Designing a minibinder against a gamma carbonic anhydrase family protein

Target, a gamma carbonic anhydrase family protein: MRPTDTSVYLRELALRTLEGDLASLIPAGEMRGGILCGPDAAVEAGVRVVGNVAIGARSRTSTGCVLGPGAVIGEDCVLEANSHVIHSIVLDGCTVAEGERLLGVIRLPSGETI

Starting binder: GRIIIDLNDPDLPDVVIDFDEPKDPNATYEFDIPRIKKGDKEYLPVLLEMRYVEDGKKKGTSRFMVFDLTNNEVLFDKEKEYELPQ

Predicted complex (target, then binder):
């Protein structure tokens, strides 16, 4: 096994999630406006969505967020205003701070990115 | 069941993942195991998908784990069971 660039891994994983192969990240999701949304996910007006995006149950996104392409947000996440999630996985229970940019990473609930 | 991931690196122990196998003899398994190098640290995210039939319903279990290979720690380990479209 060879090390892989995180952005390549995350793009592939995001595509598989949206195709239903990785339903564990967004179980019981429904498509709403081009986004695979879990129950009670809240996408505010003014959020930009590009390409494939999935948002888990009870997660909230705020005005000015930019999501995608290849953004997979887990359950119970909070994406604060103007945050960016691109080619990234935000695991369950994470907060993405106002103006924070996640590009090609996996965000852990500890606040660490890898 | 048990998955052993041979890292083929004398400085890193093998990663062993124990999991509960479904009763369905026709259960299928899928997993992705990419190594991620970031600075002086290496990580191993693991996604394990199991699909099976239980009580006449198609179901799956998905488990996502993140290992810190450099510090020999488990940073994330969460499992969800779900129903599949019939």
């Amino acid at each position: 096994m060879r090390p892989t660039d995180t952005s390549v891994y995350l793009r592939e994983l995001a595509l598989r999630t949206l195709e239903g192969d990785l339903a564990s990240l967004i179980p019981a999701g429904e498509m709403r406006g081009g986004i695979l949304c879990g129950p009670d996910a809240a996408v505010e007006a003014g959020v930009r969505v590009v390409g494939n995006v999935a948002i888990g149950a009870r997660s909230r996104t705020s005005t000015g967020c930019v999501l995608g392409p290849g953004a997979v947000i887990g359950e119970d996440c909070v994406l604060e205003a103007n945050s960016h999630v691109i080619h990234s996985i935000v695991l369950d229970g994470c907060t993405v701070a106002e103006g924070e940019r996640l590009l090609g990473v996996i965000r852990l609930p500890s606040g660490e990115t890898i | 069941g048990r998955i052993i991931i041979d890292l083929n690196d004398p400085d890193l122990p093998d990663v062993v993942i124990d999991f509960d196998e479904p009763k369905d003899p026709n259960a299928t398994y899928e997993f992705d195991i990419p190594r991620i190098k970031k600075g002086d640290k290496e990580y191993l995210p693991v996604l394990l998908e199991m699909r099976y039939v239980e009580d006449g319903k198609k179901k799956g279990t998905s488990r996502f784990m993140v290992f810190d290979l450099t510090n020999n720690e488990v940073l994330f380990d969460k499992e969800k069971e779900y129903e599949l479209p019939q």

Every structure described here was computed rather than measured, as was every gain, loss or tie.

The first variant combined p.Phe64Trp with p.Lys80His and scored below the starting binder, which remained the parent sequence. Phe64, on the binder's fifth strand, had rested against target Leu91. Lys80, on the sixth, had lain against target Pro27 and formed salt bridges with Glu75 and Asp92. Tryptophan is bulkier and histidine mostly uncharged, but the variant could not be placed reliably on the target, and neither replacement could be blamed alone.

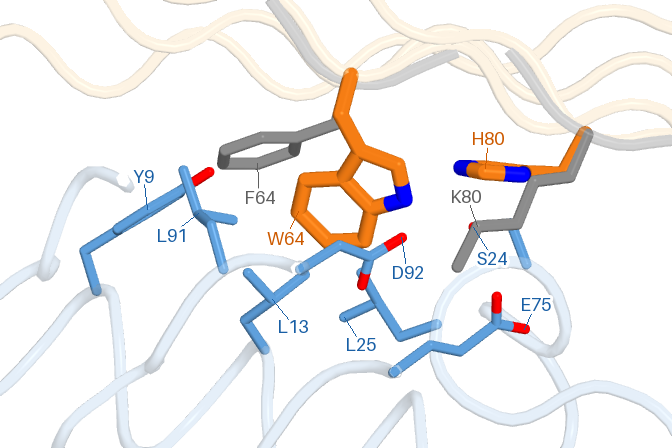
The p.Phe64Trp and p.Lys80His variant overlaid on the parent's pose near target Glu75, Leu91 and Asp92, with old side chains gray, new ones orange and target residues blue. The close-ups each come from a single predicted structure, whose polar contacts are dashed; the text goes by what most predictions agree on, which may be fewer bonds.

Pairing p.Leu47Ala with p.Phe64Tyr put the binder far behind in the prediction. Leu47, on the fourth strand, had touched target Leu13 and Leu22. Alanine shortened that side chain, while tyrosine added a polar hydroxyl to the ring that had met target Leu91. Either might have disturbed nonpolar packing, but no dependable binding arrangement emerged.

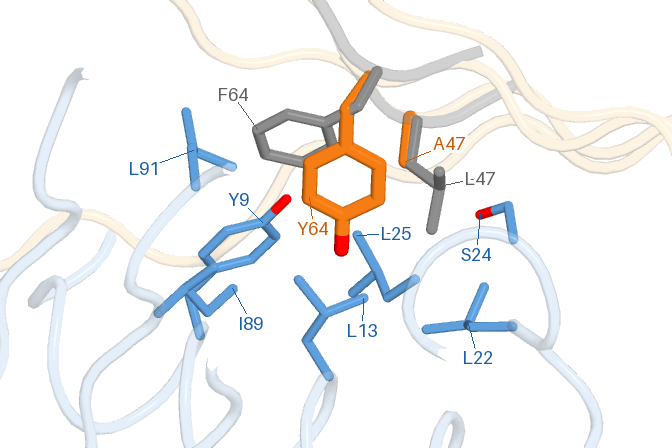
The p.Leu47Ala and p.Phe64Tyr variant overlaid on the parent's pose near target Leu13, Leu22 and Leu91.

With p.Leu75Asn and p.Tyr82Leu, the binder was predicted to bind worse. These sixth-strand residues had contacted target Leu108 and Ala23, respectively. A polar amide is a poor partner for leucine, and position 82 lost its aromatic ring, but the variant's placement was too uncertain to tell which mattered.

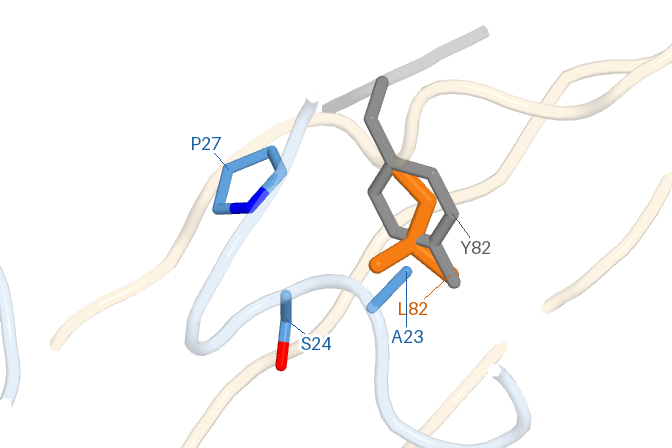
Replacement p.Tyr82Leu overlaid on the parent's pose near target Ala23, Ser24 and Pro27.

The single replacement p.Phe76Tyr scored above the parent sequence. On the sixth strand, Phe76 had lain against target Leu91 and Pro109. Tyrosine kept that packing and added a hydrogen bond to the backbone of target Asp92, so the gain probably came from giving a well-placed ring a hydroxyl with a partner in reach. This variant became the parent sequence.

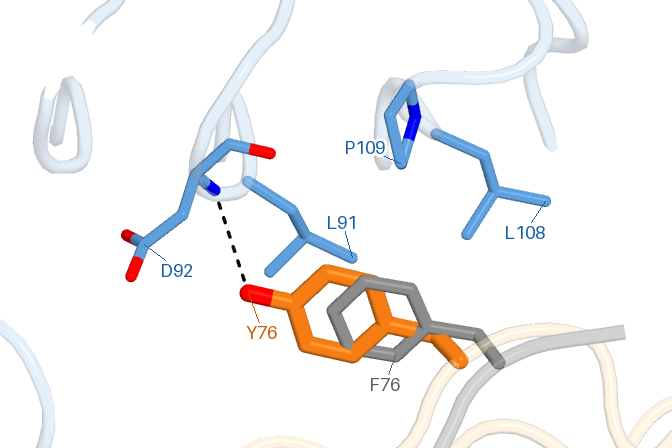
Replacement p.Phe76Tyr beside target Leu91, Asp92 and Pro109.

A variant carrying p.Ile36Thr and p.Lys80Val scored far below the new parent sequence. Position 36, on the third strand, exchanged a glancing contact with target Ile106 for packing against Ile114. Val80 lost the salt bridges to target Glu75 and Asp92 and found no lasting partner. The binder also shifted: its Lys38 lost hydrogen bonds to target Thr113 and its Leu75 left target Leu108. New contacts, including a salt bridge from binder Lys78 to target Asp92, apparently did not compensate.

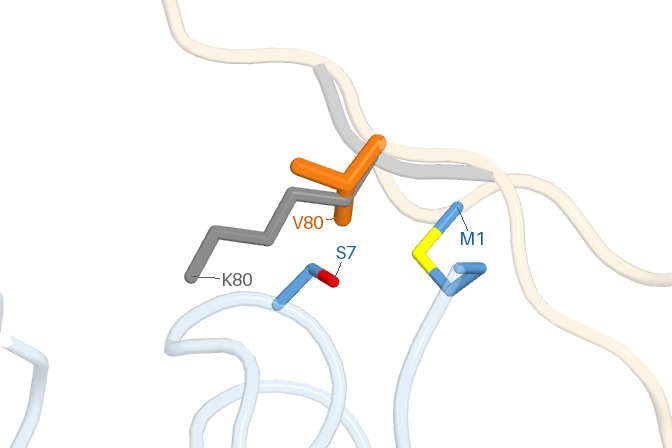
Replacement p.Lys80Val with target Met1 and Ser7, the parent binder overlaid on the variant's pose.

Replacement p.Asp32Tyr came out level with the parent sequence and was not kept. Third-strand Asp32 had formed a salt bridge with target Arg16 in the starting model but had no consistent contact in this parent. Tyrosine settled against target Tyr9 and Glu12, showing that added contact need not improve a prediction.

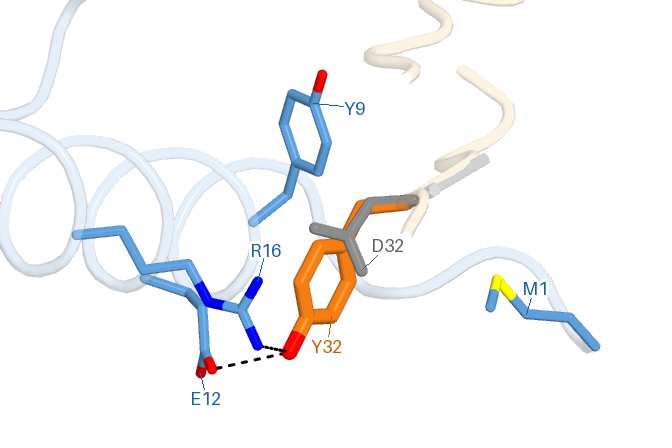
Replacement p.Asp32Tyr near target Tyr9, Glu12 and Arg16, the parent binder overlaid on the variant's pose.

Together, p.Lys37Arg and p.Leu47Phe left predicted binding about unchanged. On the third strand, arginine kept the positive charge but only grazed target Pro3, which lysine had lain against. Leu47 had no stable contact in this parent, whereas phenylalanine reached target Leu13, Leu22 and Leu25. Binder Lys78 also gained a salt bridge to target Asp92. The contacts did not explain the lack of gain, and neither replacement was retained.

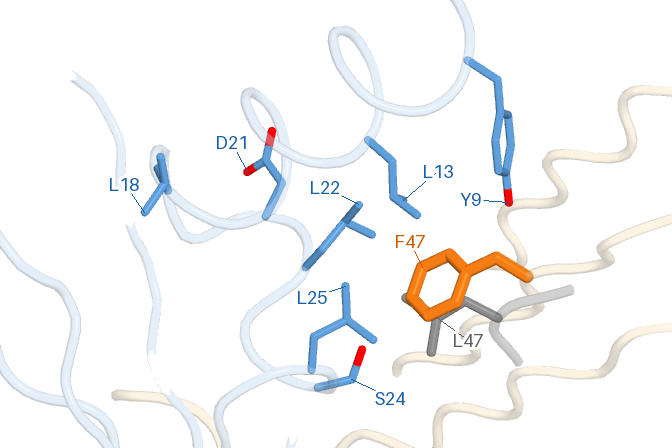
Replacement p.Leu47Phe among target Leu13, Leu22 and Leu25.

On its own, p.Lys80Met came out far behind in the prediction. Methionine, long like lysine but uncharged, gave up the salt bridges to target Glu75 and Asp92 and lay against Ser24, Leu25 and Pro27 instead. Binder Lys38 lost a hydrogen bond to target Thr113, while binder Lys41 and Lys78 gained salt bridges to target Glu112 and Asp92. The result suggested that neither nonpolar packing nor charge pairs elsewhere could stand in for a positive charge at position 80.

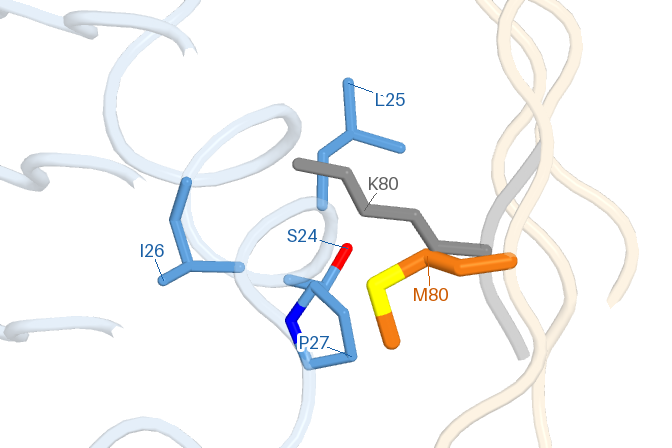
Replacement p.Lys80Met near target Ser24, Leu25 and Pro27, the parent binder overlaid on the variant's pose.

The p.Leu47Ser variant scored about the same as the parent sequence and was set aside. Where leucine had made no persistent contact, serine brushed target Tyr9 and Leu13, and binder Ser62 gained a hydrogen bond to the backbone of target Ser24. Tolerance of a small polar residue implied that position 47 contributed little in this parent.

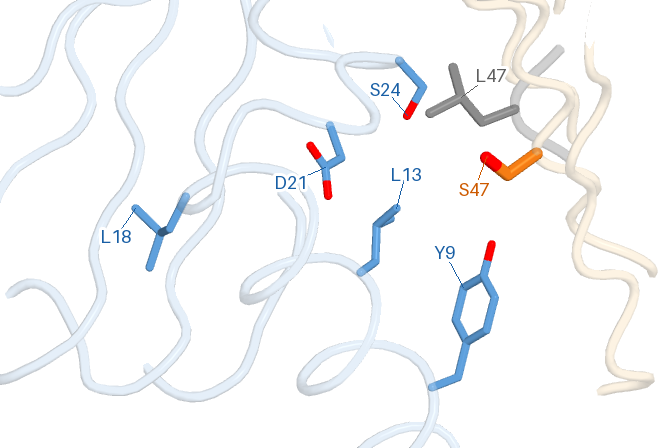
Replacement p.Leu47Ser near target Tyr9, Leu13 and Ser24.

Reversing a charge with p.Lys37Glu made no appreciable difference to predicted binding, and lysine stayed. Both side chains rested against target Pro3. That contact presumably relied on the nonpolar stretch they share rather than on their charged tips.

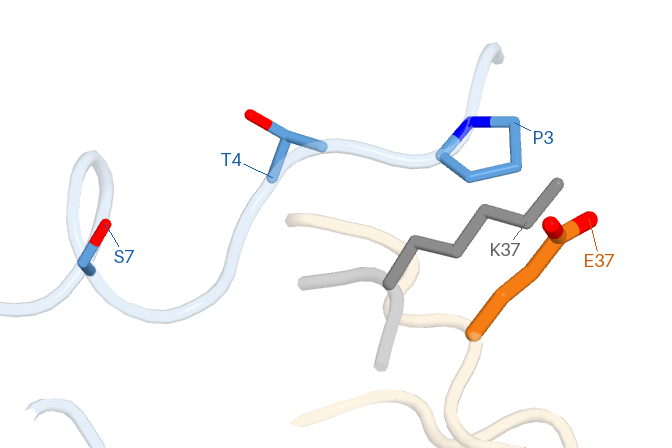
Replacement p.Lys37Glu near target Pro3, Thr4 and Ser7.

Combining p.Lys38Arg and p.Val66Lys gave a variant predicted to bind far worse. Third-strand Lys38 had hydrogen-bonded to target Thr113 and lain against Ile114, and fifth-strand Val66 had met target Leu108. Arginine's broader tip might have fitted poorly, or a charge might have been unwelcome beside the leucine. With no trustworthy model of the complex, both remained conjectures.

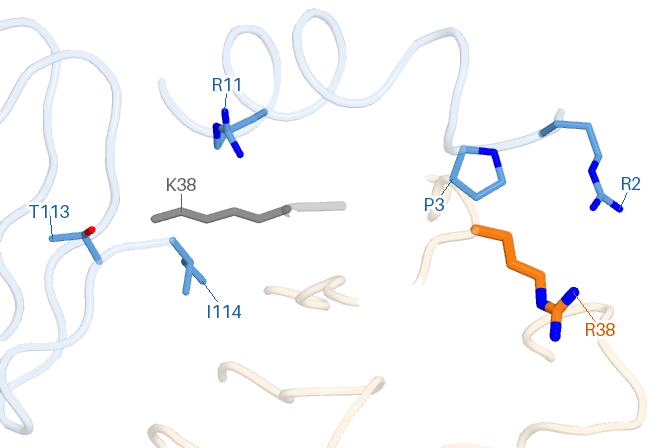
Replacement p.Lys38Arg overlaid on the parent's pose near target Thr113 and Ile114.

The variant with p.Pro34Glu and p.Ser62Asn came out far ahead in the prediction and became the parent sequence. Neither old residue had held a consistent contact in the previous parent. Glu34, on the third strand, lay against target Thr4 and Tyr9, despite a nearby like charge on target Glu12. Asn62, on the fifth, lightly touched target Leu25 and Pro27. Binder Lys37 gained a backbone-to-backbone hydrogen bond with target Thr4, while binder Pro45 lost contact with target Ile106. Removing proline's ring may have freed the strand to pair with the target's N-terminal segment, but the gain could be credited only to the two replacements together.

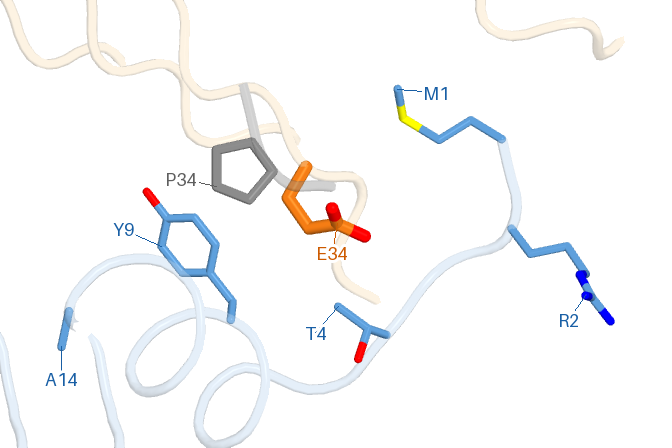
Replacement p.Pro34Glu near target Met1, Thr4 and Tyr9.

Against this parent sequence, p.Asn62Leu was predicted to bind worse. Leucine sat against target Ser24 and Leu25, making fuller contact than asparagine's light touch on Leu25 and Pro27. The contacts did not account for the loss, though the site may suit a polar side chain.

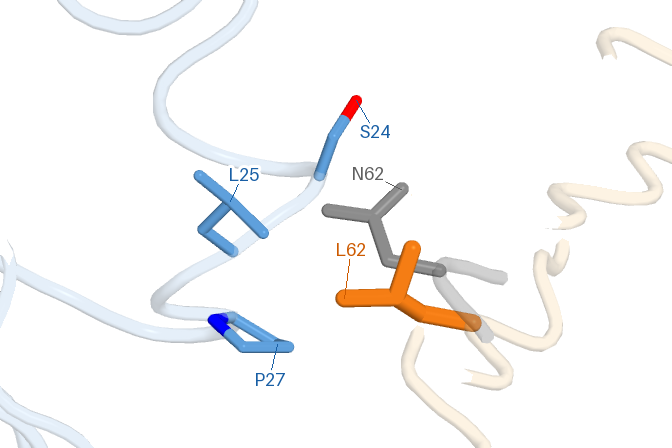
Replacement p.Asn62Leu beside target Ser24, Leu25 and Pro27.

The p.Lys80Gln variant scored far below the parent sequence. Lysine had lain against target Glu75 and formed a salt bridge with Asp92, whereas glutamine met only Pro27. Binder Lys41 gained a salt bridge to target Glu112, and binder Asn62 and Tyr82 reached target Ser24, without making up the loss. Since polar glutamine fared as poorly as methionine, the missing charge was the likeliest cause.

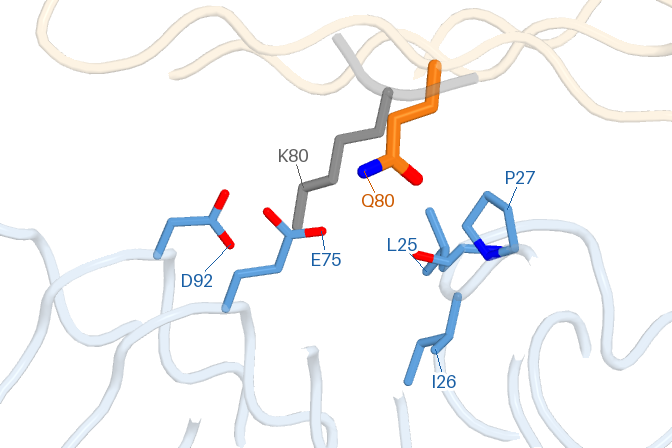
Replacement p.Lys80Gln near target Pro27, Glu75 and Asp92.

With p.Phe64Val, the binder came out behind in the prediction. Phenylalanine had rested against target Leu91, but the shorter valine only skimmed Leu91 and Leu25. The backbone hydrogen bond between binder Lys37 and target Thr4 also disappeared, although binder Pro45, Asn62 and Tyr82 gained packing. Being nonpolar was apparently not enough here without the ring's reach.

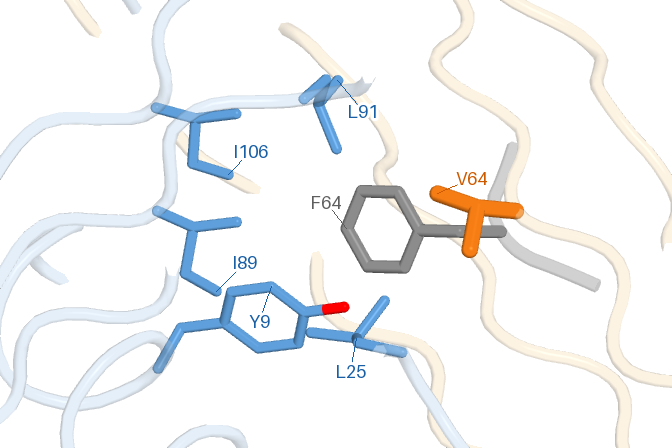
Replacement p.Phe64Val near target Leu25, Leu91 and Ile106.

The combination of p.Arg35Phe and p.Leu44Thr scored below the parent sequence. Third-strand Arg35 had lain against target Met1 and Pro3 and hydrogen-bonded to the backbones of Met1 and Thr4. Phenylalanine kept only the packing with Met1, and on the fourth strand Thr44 lost leucine's faint contact with that residue. Binder Ile36 left target Tyr9, and binder Lys37 lost its bond to target Thr4. Despite new contacts elsewhere, including with target Ser24 and Ile106, a looser hold on the N-terminal segment plausibly explained the decline, though neither replacement was tested alone.

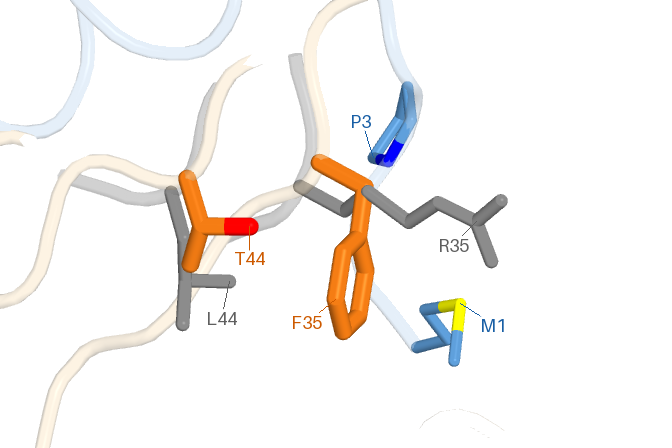
Replacements p.Arg35Phe and p.Leu44Thr near target Met1 and Pro3.

The best design overall carried p.Pro34Glu, p.Ser62Asn and p.Phe76Tyr. It was predicted to bind far better than the starting binder, and its interface was modelled with confidence.

Final binder: GRIIIDLNDPDLPDVVIDFDEPKDPNATYEFDIERIKKGDKEYLPVLLEMRYVEDGKKKGTNRFMVFDLTNNEVLYDKEKEYELPQ

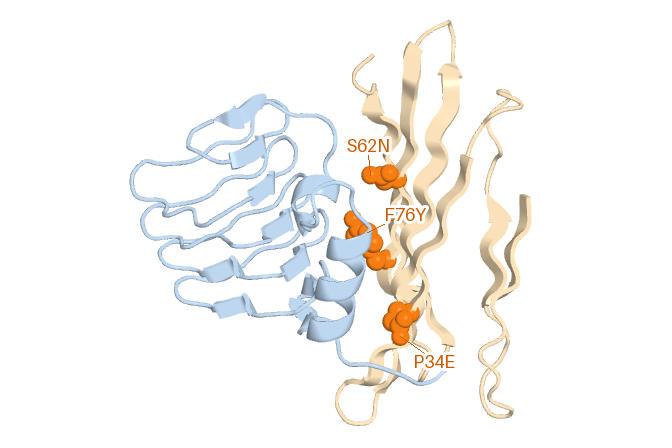
The whole final complex, with the target pale blue, the binder pale orange and the side chains changed by p.Pro34Glu, p.Ser62Asn and p.Phe76Tyr as orange spheres.

The predictions favored, most clearly, a lysine at binder position 80 facing target Glu75 and Asp92; every variant without it fell behind. They also favored aromatic rings against target Leu91: phenylalanine at 64, and tyrosine at 76, where it could hydrogen-bond to the backbone of target Asp92. Glu34 and Asn62 were favored as a pair, in a binder whose Arg35 and Lys37 made backbone hydrogen bonds with target Thr4.

The final model also placed nonpolar binder Val66 and Leu75 against target Leu108, binder Lys38 against target Thr113 and Ile114, and binder Tyr43 against target Glu112 and Ile114, though none of these was changed alone. Binder positions 32, 37 and 47 tolerated quite different side chains in the parent where they were tested singly. The predictions argued against neutralizing position 80, shrinking 64 to valine, putting leucine at 62, or counting on extra packing to make up for a lost salt bridge.